Engineer: A tryptophan sits in a loop of this target, an ATPase from Gammaproteobacteria. What would suit the surface around it?

The target reads: MNRALARLLGNTLALLVAGPAAAEVVAQSSSGFLVRHQVMVDLPPLQAYRTLTDLHRWWNPAHTWSGDAAHLRLEARVGGCWCERWIENGQTVDIEHMRIRAARPGALLRATGGLGPLQELSVSGTLSWTLEAGDAGQSIVTMEYTVSGWTPDGLDAWAEPVDFVLGEQSQRYARLINTGHADAP

The starting nanobody reads: QVQLQESGGGLVQAGDSLRLSCTTSGSTSSINTVGWFRQAPGEEREFGASINSLGRTNYADSVKGRFTISRDNAKNTVYLQMNSLKAEDTAVYYCAAAYGNVTVSEDEYQYWGQGTQVTVSS

Folding the sequences together gives this model.
Amino acid sequence: MNRALARLLGNTLALLVAGPAAAEVVAQSSSGFLVRHQVMVDLPPLQAYRTLTDLHRWWNPAHTWSGDAAHLRLEARVGGCWCERWIENGQTVDIEHMRIRAARPGALLRATGGLGPLQELSVSGTLSWTLEAGDAGQSIVTMEYTVSGWTPDGLDAWAEPVDFVLGEQSQRYARLINTGHADAP
Amino acid sequence: QVQLQESGGGLVQAGDSLRLSCTTSGSTSSINTVGWFRQAPGEEREFGASINSLGRTNYADSVKGRFTISRDNAKNTVYLQMNSLKAEDTAVYYCAAAYGNVTVSEDEYQYWGQGTQVTVSS
Repeated sequence: MNRALARLLGNTLALLVAGPAAAEVVAQSSSGFLVRHQVMVDLPPLQAYRTLTDLHRWWNPAHTWSGDAAHLRLEARVGGCWCERWIENGQTVDIEHMRIRAARPGALLRATGGLGPLQELSVSGTLSWTLEAGDAGQSIVTMEYTVSGWTPDGLDAWAEPVDFVLGEQSQRYARLINTGHADAP
Repeated sequence: QVQLQESGGGLVQAGDSLRLSCTTSGSTSSINTVGWFRQAPGEEREFGASINSLGRTNYADSVKGRFTISRDNAKNTVYLQMNSLKAEDTAVYYCAAAYGNVTVSEDEYQYWGQGTQVTVSS
């Protein structure tokens, strides 16, 4: 049990209110990292999958190139685009965030690429969501992102920032399903 | 993991210019956007200007045309050139850094500097 968990054991009511998500940097080195986030959502797997593919409804606009999540599209098929397209100063700007490599409705969505600032680095990334039925019409949705490659300062410097951002996105996805609103109250 | 240090504040006369600097250090490779916010006495902190890694800028209406934000990635430094200063520009100026491509909301910035005082006498 790490120090953060040990400190929280002394504040039992606050721990219950915090409703923690399973989130962590699972592994890291100078040549790569793996982050994982797991959420429980109040939809069965097929409907949870459909919401997952409606990326513009839950992805934080602050983590887009345009500042507007409405410009995002996700084509849930092999070779489909997770892309962002908008008009800037009279010119079309077109960004491929990731390319879809597997789409099994209710079970798996997998994409490859470097998200955000990772795109300009010499790295490879694989982002996978797996969905499993939970109790009472719920789903357990696990997101994993594995990145490998080389940077001057090592990829381990990227692990915590990537974990933080993807953790926020996972929470927004879960809140959208569980409360109807992706934004925190 | 990321520290920001503002510099360049001071006392100037209305109509003068002043250049603020924000130097980032630590684990900076993940920082995409740097912004300047300001807080006048007794008021809420407000957005001034921001610049992202592609050089895209945003300005509050109150400073547009007078302030220019720029970035030197090699020095991990963002500058705020403030021209035609007015008494209402008197404030503590804060730089802030974000992982994302944020614009105006301070809630999207993860790291903050300590602030530098700018005082414009009329």

Analyst: Every structure and effect here is computed, and none is confirmed by experiment. Numbering is sequential along each chain, with no antibody scheme. The baseline is the best design so far, initially the starting nanobody, which the prediction cannot place reliably.

Engineer: How would G100D, in the binder's CDR3, change engagement with the target?

Analyst: It weakens predicted engagement. The replacement puts a negative charge where there was no side chain, but neither version docks convincingly, so contacts cannot explain the loss.

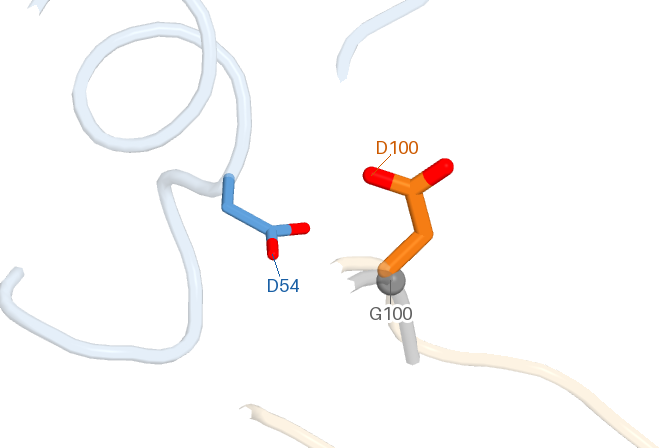
G100D and target D54, with the earlier binder overlaid on the new pose; close-ups show old side chains gray, new ones orange and target residues blue. These views use one predicted model apiece and draw its polar contacts as dashes; some don't hold up in repeat predictions, and the text doesn't count them.

Engineer: True or false: N101L, next door, strengthens binding.

Analyst: False; predicted binding is essentially unchanged. Trading an amide for a branched hydrocarbon leaves the placement uncertain, and the baseline stays.

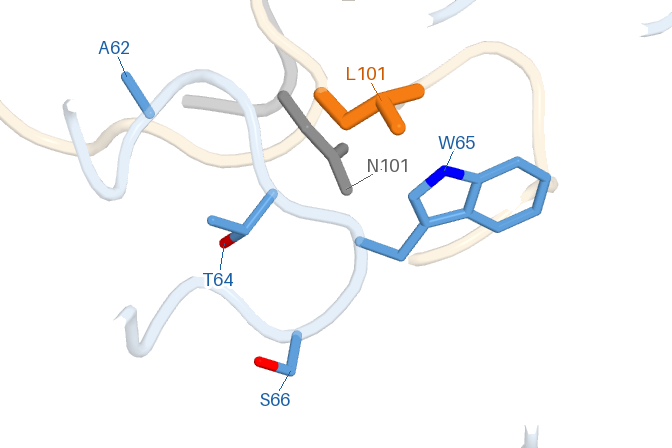
N101L with target A62, T64, W65 and S66.

Engineer: Is binding worse or better with S29T+Y99E?

Analyst: Worse, as modelled. CDR1 gains a methyl group and CDR3 swaps an aromatic ring for an acid, with no dependable interface to tell their effects apart.

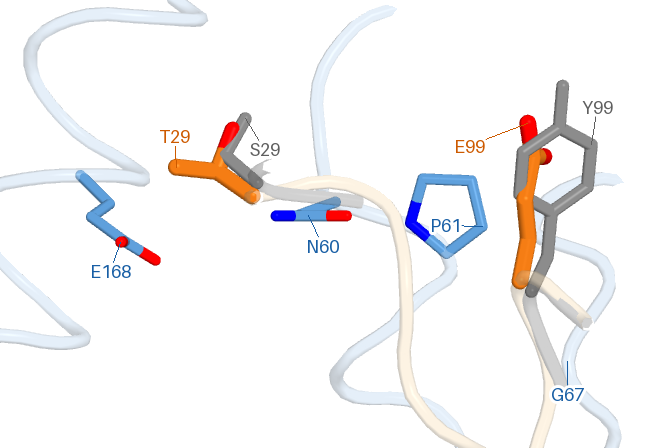
S29T+Y99E with target N60, P61, G67 and E168, the earlier binder overlaid on the new pose.

Engineer: Does S30P+G100M make the association less stable?

Analyst: Yes, the computed association is less stable. Both replacements restrict the backbone, in CDR1 and CDR3 respectively, but their contacts are unresolved.

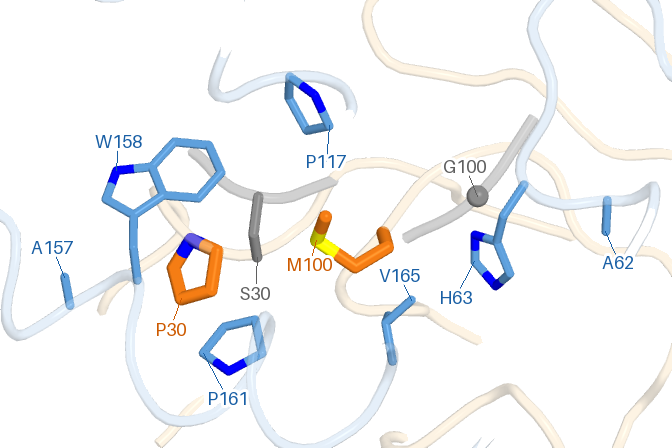
S30P+G100M with target A62, H63, W158 and P161.

Engineer: What would R56K+G100S do to engagement?

Analyst: Weaken it, in the prediction. CDR2 keeps its positive charge and CDR3 gains a hydroxyl, again without a trustworthy pose.

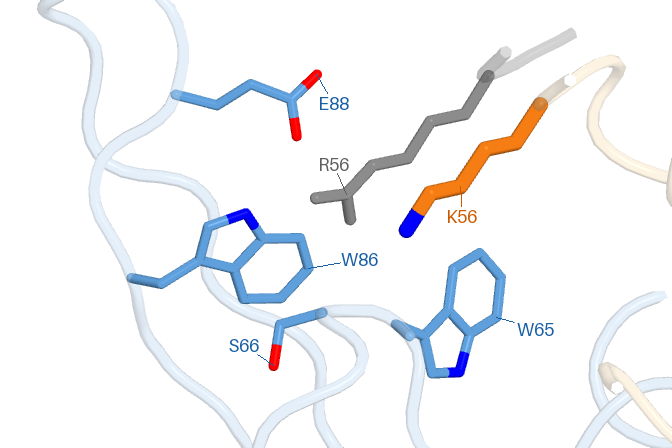
R56K with target W65, S66, W86 and E88.

Engineer: True or false: G100I strengthens binding.

Analyst: False; modelled binding gets weaker. A bulky, branched side chain may fit poorly here, though the geometry is too uncertain to show it.

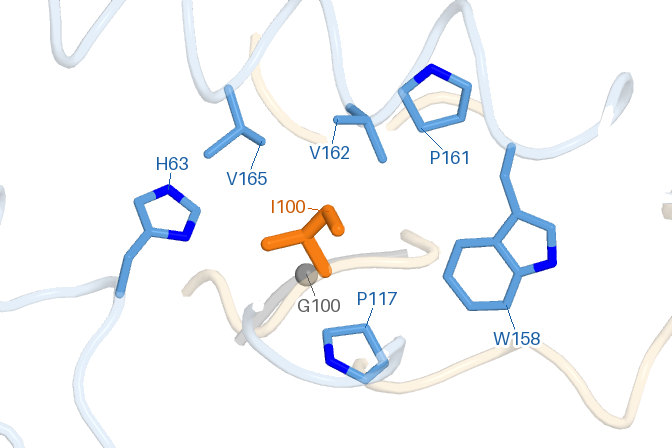
G100I with target H63, P117, P161 and V165, the earlier binder overlaid on the new pose.

Engineer: Is binding worse or better with L54W+Q110G?

Analyst: Predicted to be worse. CDR2 gains a large ring while CDR3 loses a side chain, and no reliable contacts point to either as the cause.

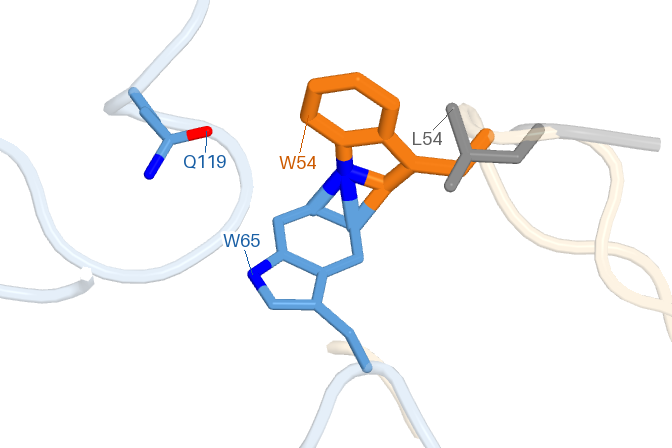
L54W with target W65 and Q119.

Engineer: Does R56D+Y99W destabilize the association?

Analyst: Yes, it is expected to. This trial reverses a CDR2 charge and enlarges a CDR3 ring without settling the pose. The starting nanobody is still the baseline.

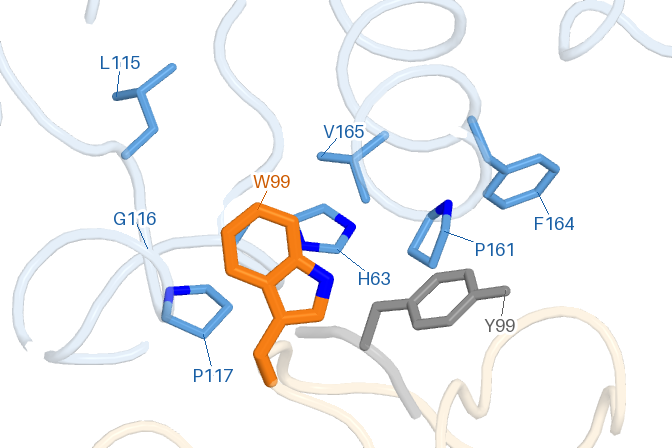
Y99W with target H63, P161, F164 and V165.

Engineer: How would G100A+N101M change engagement?

Analyst: It strengthens predicted engagement, and the pair becomes the baseline. The nanobody now has a credible pose. Its A100 nestles against target A62 and H63, while its M101 lies on target W65 and forms a backbone-to-backbone hydrogen bond with A62. Alanine may steady the loop with little bulk, and flexible methionine suits an aromatic face, but neither can be credited alone.

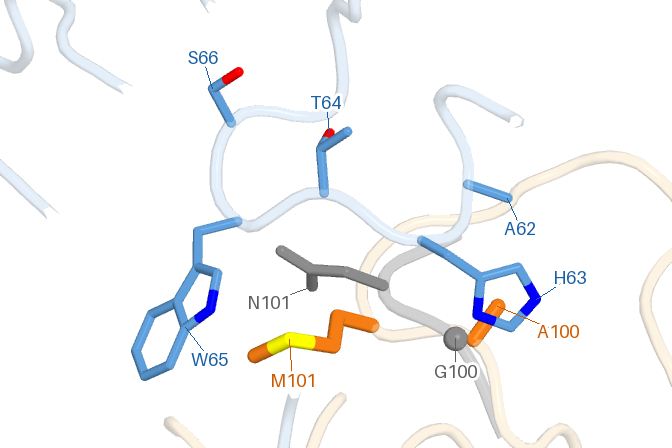
G100A+N101M with target A62, H63, T64, W65 and S66.

Engineer: True or false: N32L, in CDR1, strengthens binding.

Analyst: True, computed binding improves, and the baseline takes on L32. Asparagine only grazes target P117, whereas leucine settles against it. Proline's nonpolar ring probably favors a hydrocarbon partner over an amide.

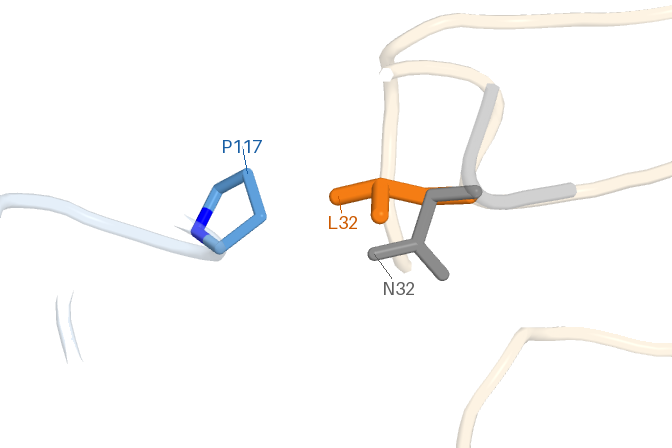
N32L with target P117.

Engineer: Is binding worse or better with L32I?

Analyst: Worse, by prediction, so leucine stays. Both isomers meet target P117, so the contacts leave the difference unexplained. Isoleucine branches closer to the backbone, which may fit less comfortably.

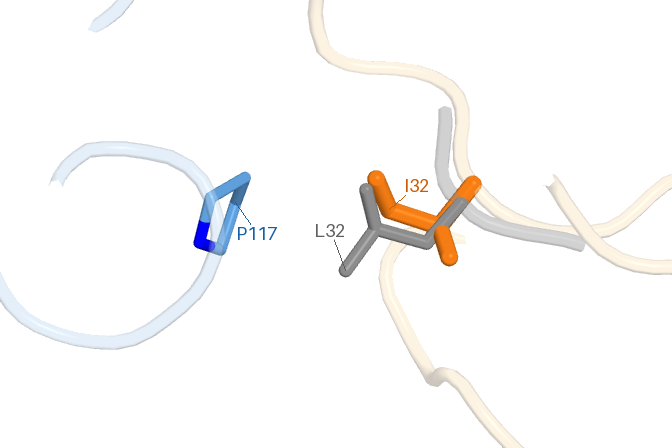
L32I with target P117.

Engineer: Does Y99E+T103S make the association less stable?

Analyst: Yes, far less stable in the model, and the pose becomes unreliable. In the baseline, binder Y99 rests on target P161, F164 and V165, a nonpolar helix face, while binder T103 just brushes target A62. Putting an acid on that greasy patch is the likelier cause, though this trial doesn't isolate it.

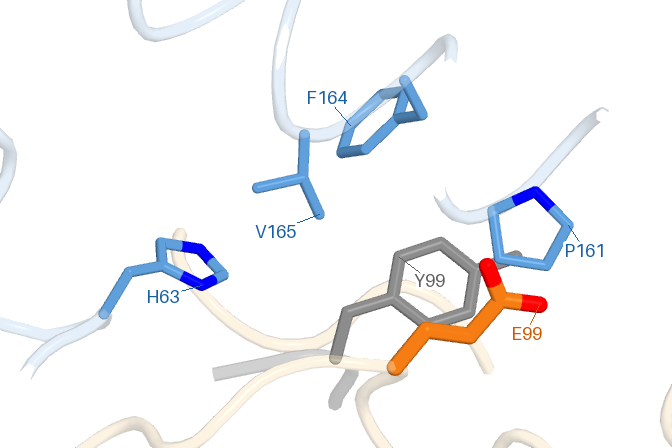
Y99E with target H63, P161, F164 and V165, the variant overlaid on the earlier design's pose.

Engineer: How would L54E affect engagement?

Analyst: It leaves predicted engagement about the same, and the baseline keeps leucine. Both side chains lean on target W65, although binder M101 loses its contact with target T64. Glutamate's methylenes may stand in for leucine against the ring.

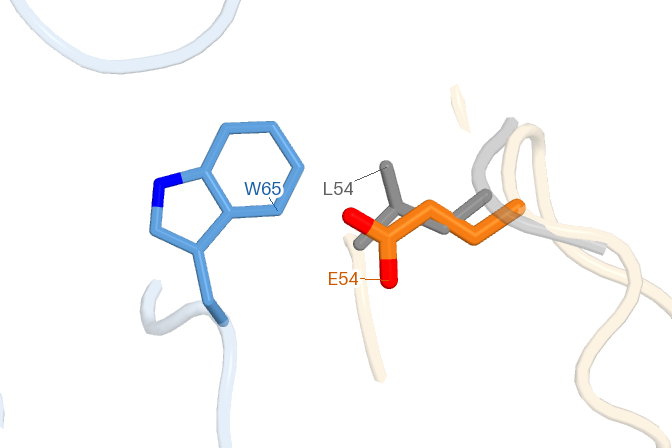
L54E with target W65.

Engineer: True or false: L32H+E108L strengthens binding.

Analyst: False; modelled binding gets much weaker, and no dependable pose remains. Polar histidine displaces the leucine on target P117. Binder E108, in CDR3, hydrogen-bonds to target N60 and touches A62, but also sits near the like charge of target E168. Leucine removes that possible repulsion along with the hydrogen bond. Either replacement, or both, could be responsible.

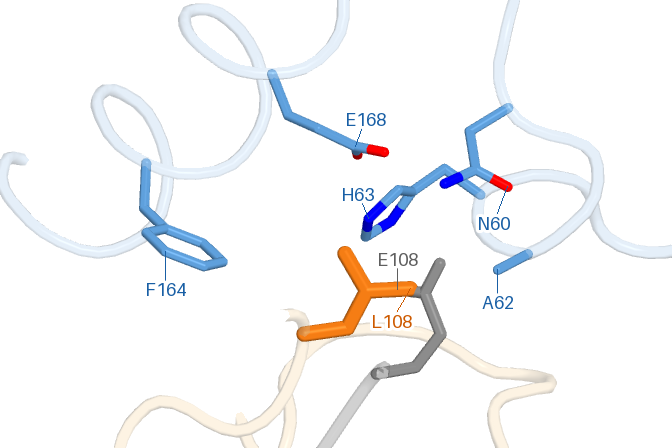
E108L with target N60, A62, H63, F164 and E168.

Engineer: Is binding worse or better with S29A+S30G?

Analyst: Better, as computed, and both join the baseline. Binder S29 touches target W158, and alanine extends that contact to A157. Binder S30 sits against target W158 and P161, which glycine only skims. Shedding the hydroxyls may let CDR1 settle onto this nonpolar helix, but the separate contributions are unknown.

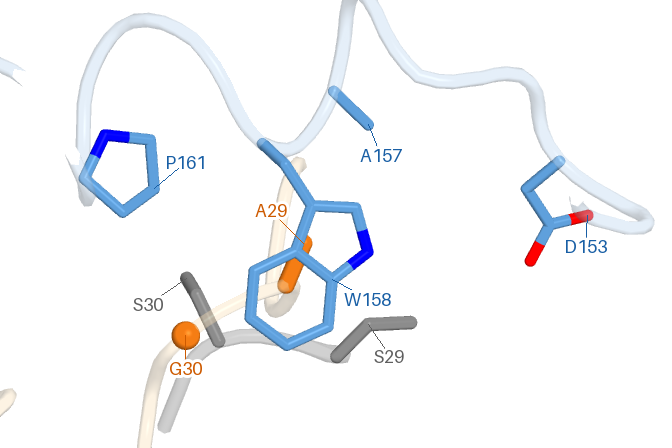
S29A+S30G with target D153, A157, W158 and P161.

Engineer: Does R56K+Q110L make the association less stable?

Analyst: No, predicted stability is about the same, and the baseline stands. Binder R56 forms a salt bridge with target E88 and a hydrogen bond to the backbone of target W65; lysine keeps only a glancing contact with E88. At binder position 110, glutamine and leucine both lie against target F164. A nonpolar gain might offset the polar loss, or both might matter little.

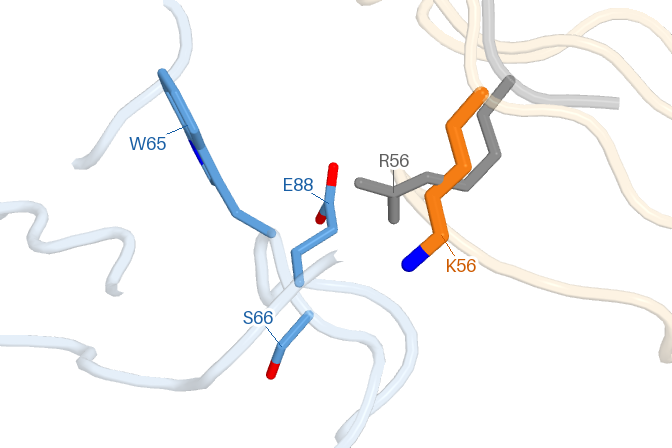
R56K with target W65, S66 and E88.

Engineer: How would Q110W change engagement?

Analyst: It weakens modelled engagement. Tryptophan meets target F164 just as glutamine does, so the contacts offer no clear reason. The larger ring may be hard to accommodate.

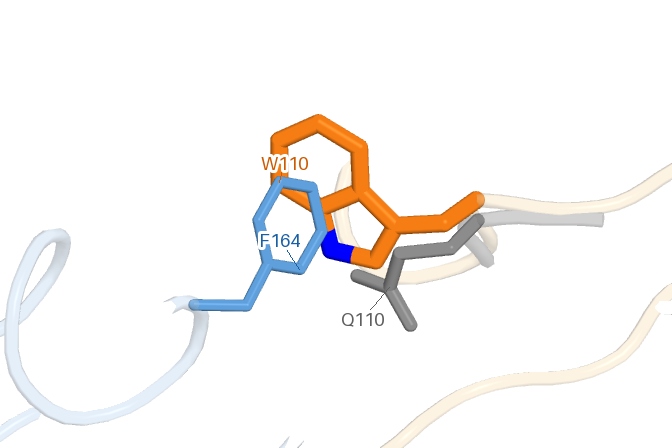
Q110W with target F164.

Engineer: True or false: A100D strengthens binding.

Analyst: False; predicted binding gets far weaker. Aspartate trades alanine's snug fit against target A62 and H63 for a hydrogen bond to H63, and brings its charge close to target E168. Its neighbors suffer too: binder Y99 loses target V165, M101 loses W65, and V102 loses G67. Repulsion and added bulk plausibly unseat the loop.

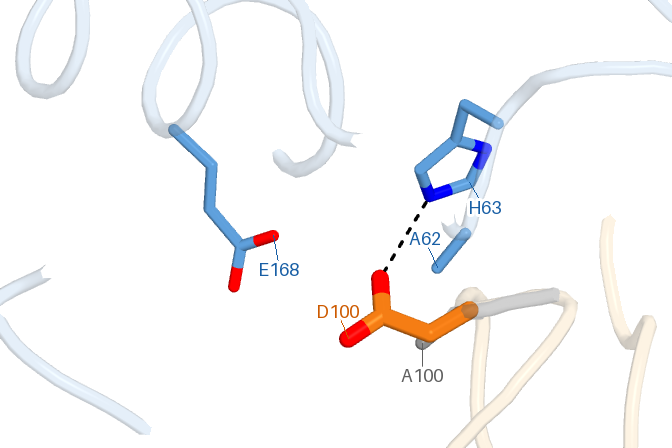
A100D with target A62, H63 and E168, the earlier binder overlaid on the new pose.

Engineer: Which design comes out best overall?

Analyst: The one carrying S29A+S30G+N32L+G100A+N101M. It has a confident modelled interface and is predicted to bind far better than the starting nanobody.

Its sequence is: QVQLQESGGGLVQAGDSLRLSCTTSGSTAGILTVGWFRQAPGEEREFGASINSLGRTNYADSVKGRFTISRDNAKNTVYLQMNSLKAEDTAVYYCAAAYAMVTVSEDEYQYWGQGTQVTVSS

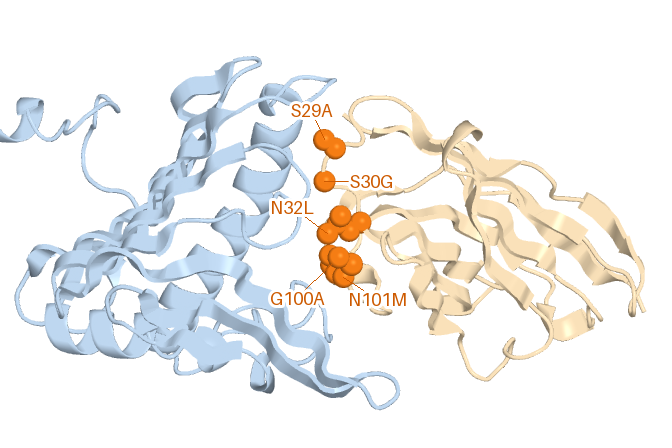
The final complex, with the target pale blue, the binder pale orange and side chains that differ from the start as orange spheres.

Engineer: So what does this target want from a binder?

Analyst: The predictions favor a CDR3 fitted between the target's W65 loop and its nonpolar helix face. That means an aromatic Y99 on target P161, F164 and V165, a small uncharged A100 beside target A62 and H63, and a flexible nonpolar M101 on target W65. The backbones of binder M101 and V102 hydrogen-bond to target A62. In CDR1, they favor leucine at 32 against target P117, and the small A29 and G30 together beside target W158.

Polar support comes from binder R56 to target E88 and binder E108 to target N60, though neither is tested alone. Binder position 54 tolerates leucine or glutamate. The predictions argue against aspartate at 100, near target E168, isoleucine at 32 and tryptophan at 110. On evidence from paired replacements only, they also discourage an acid at 99, and histidine at 32 combined with leucine at 108.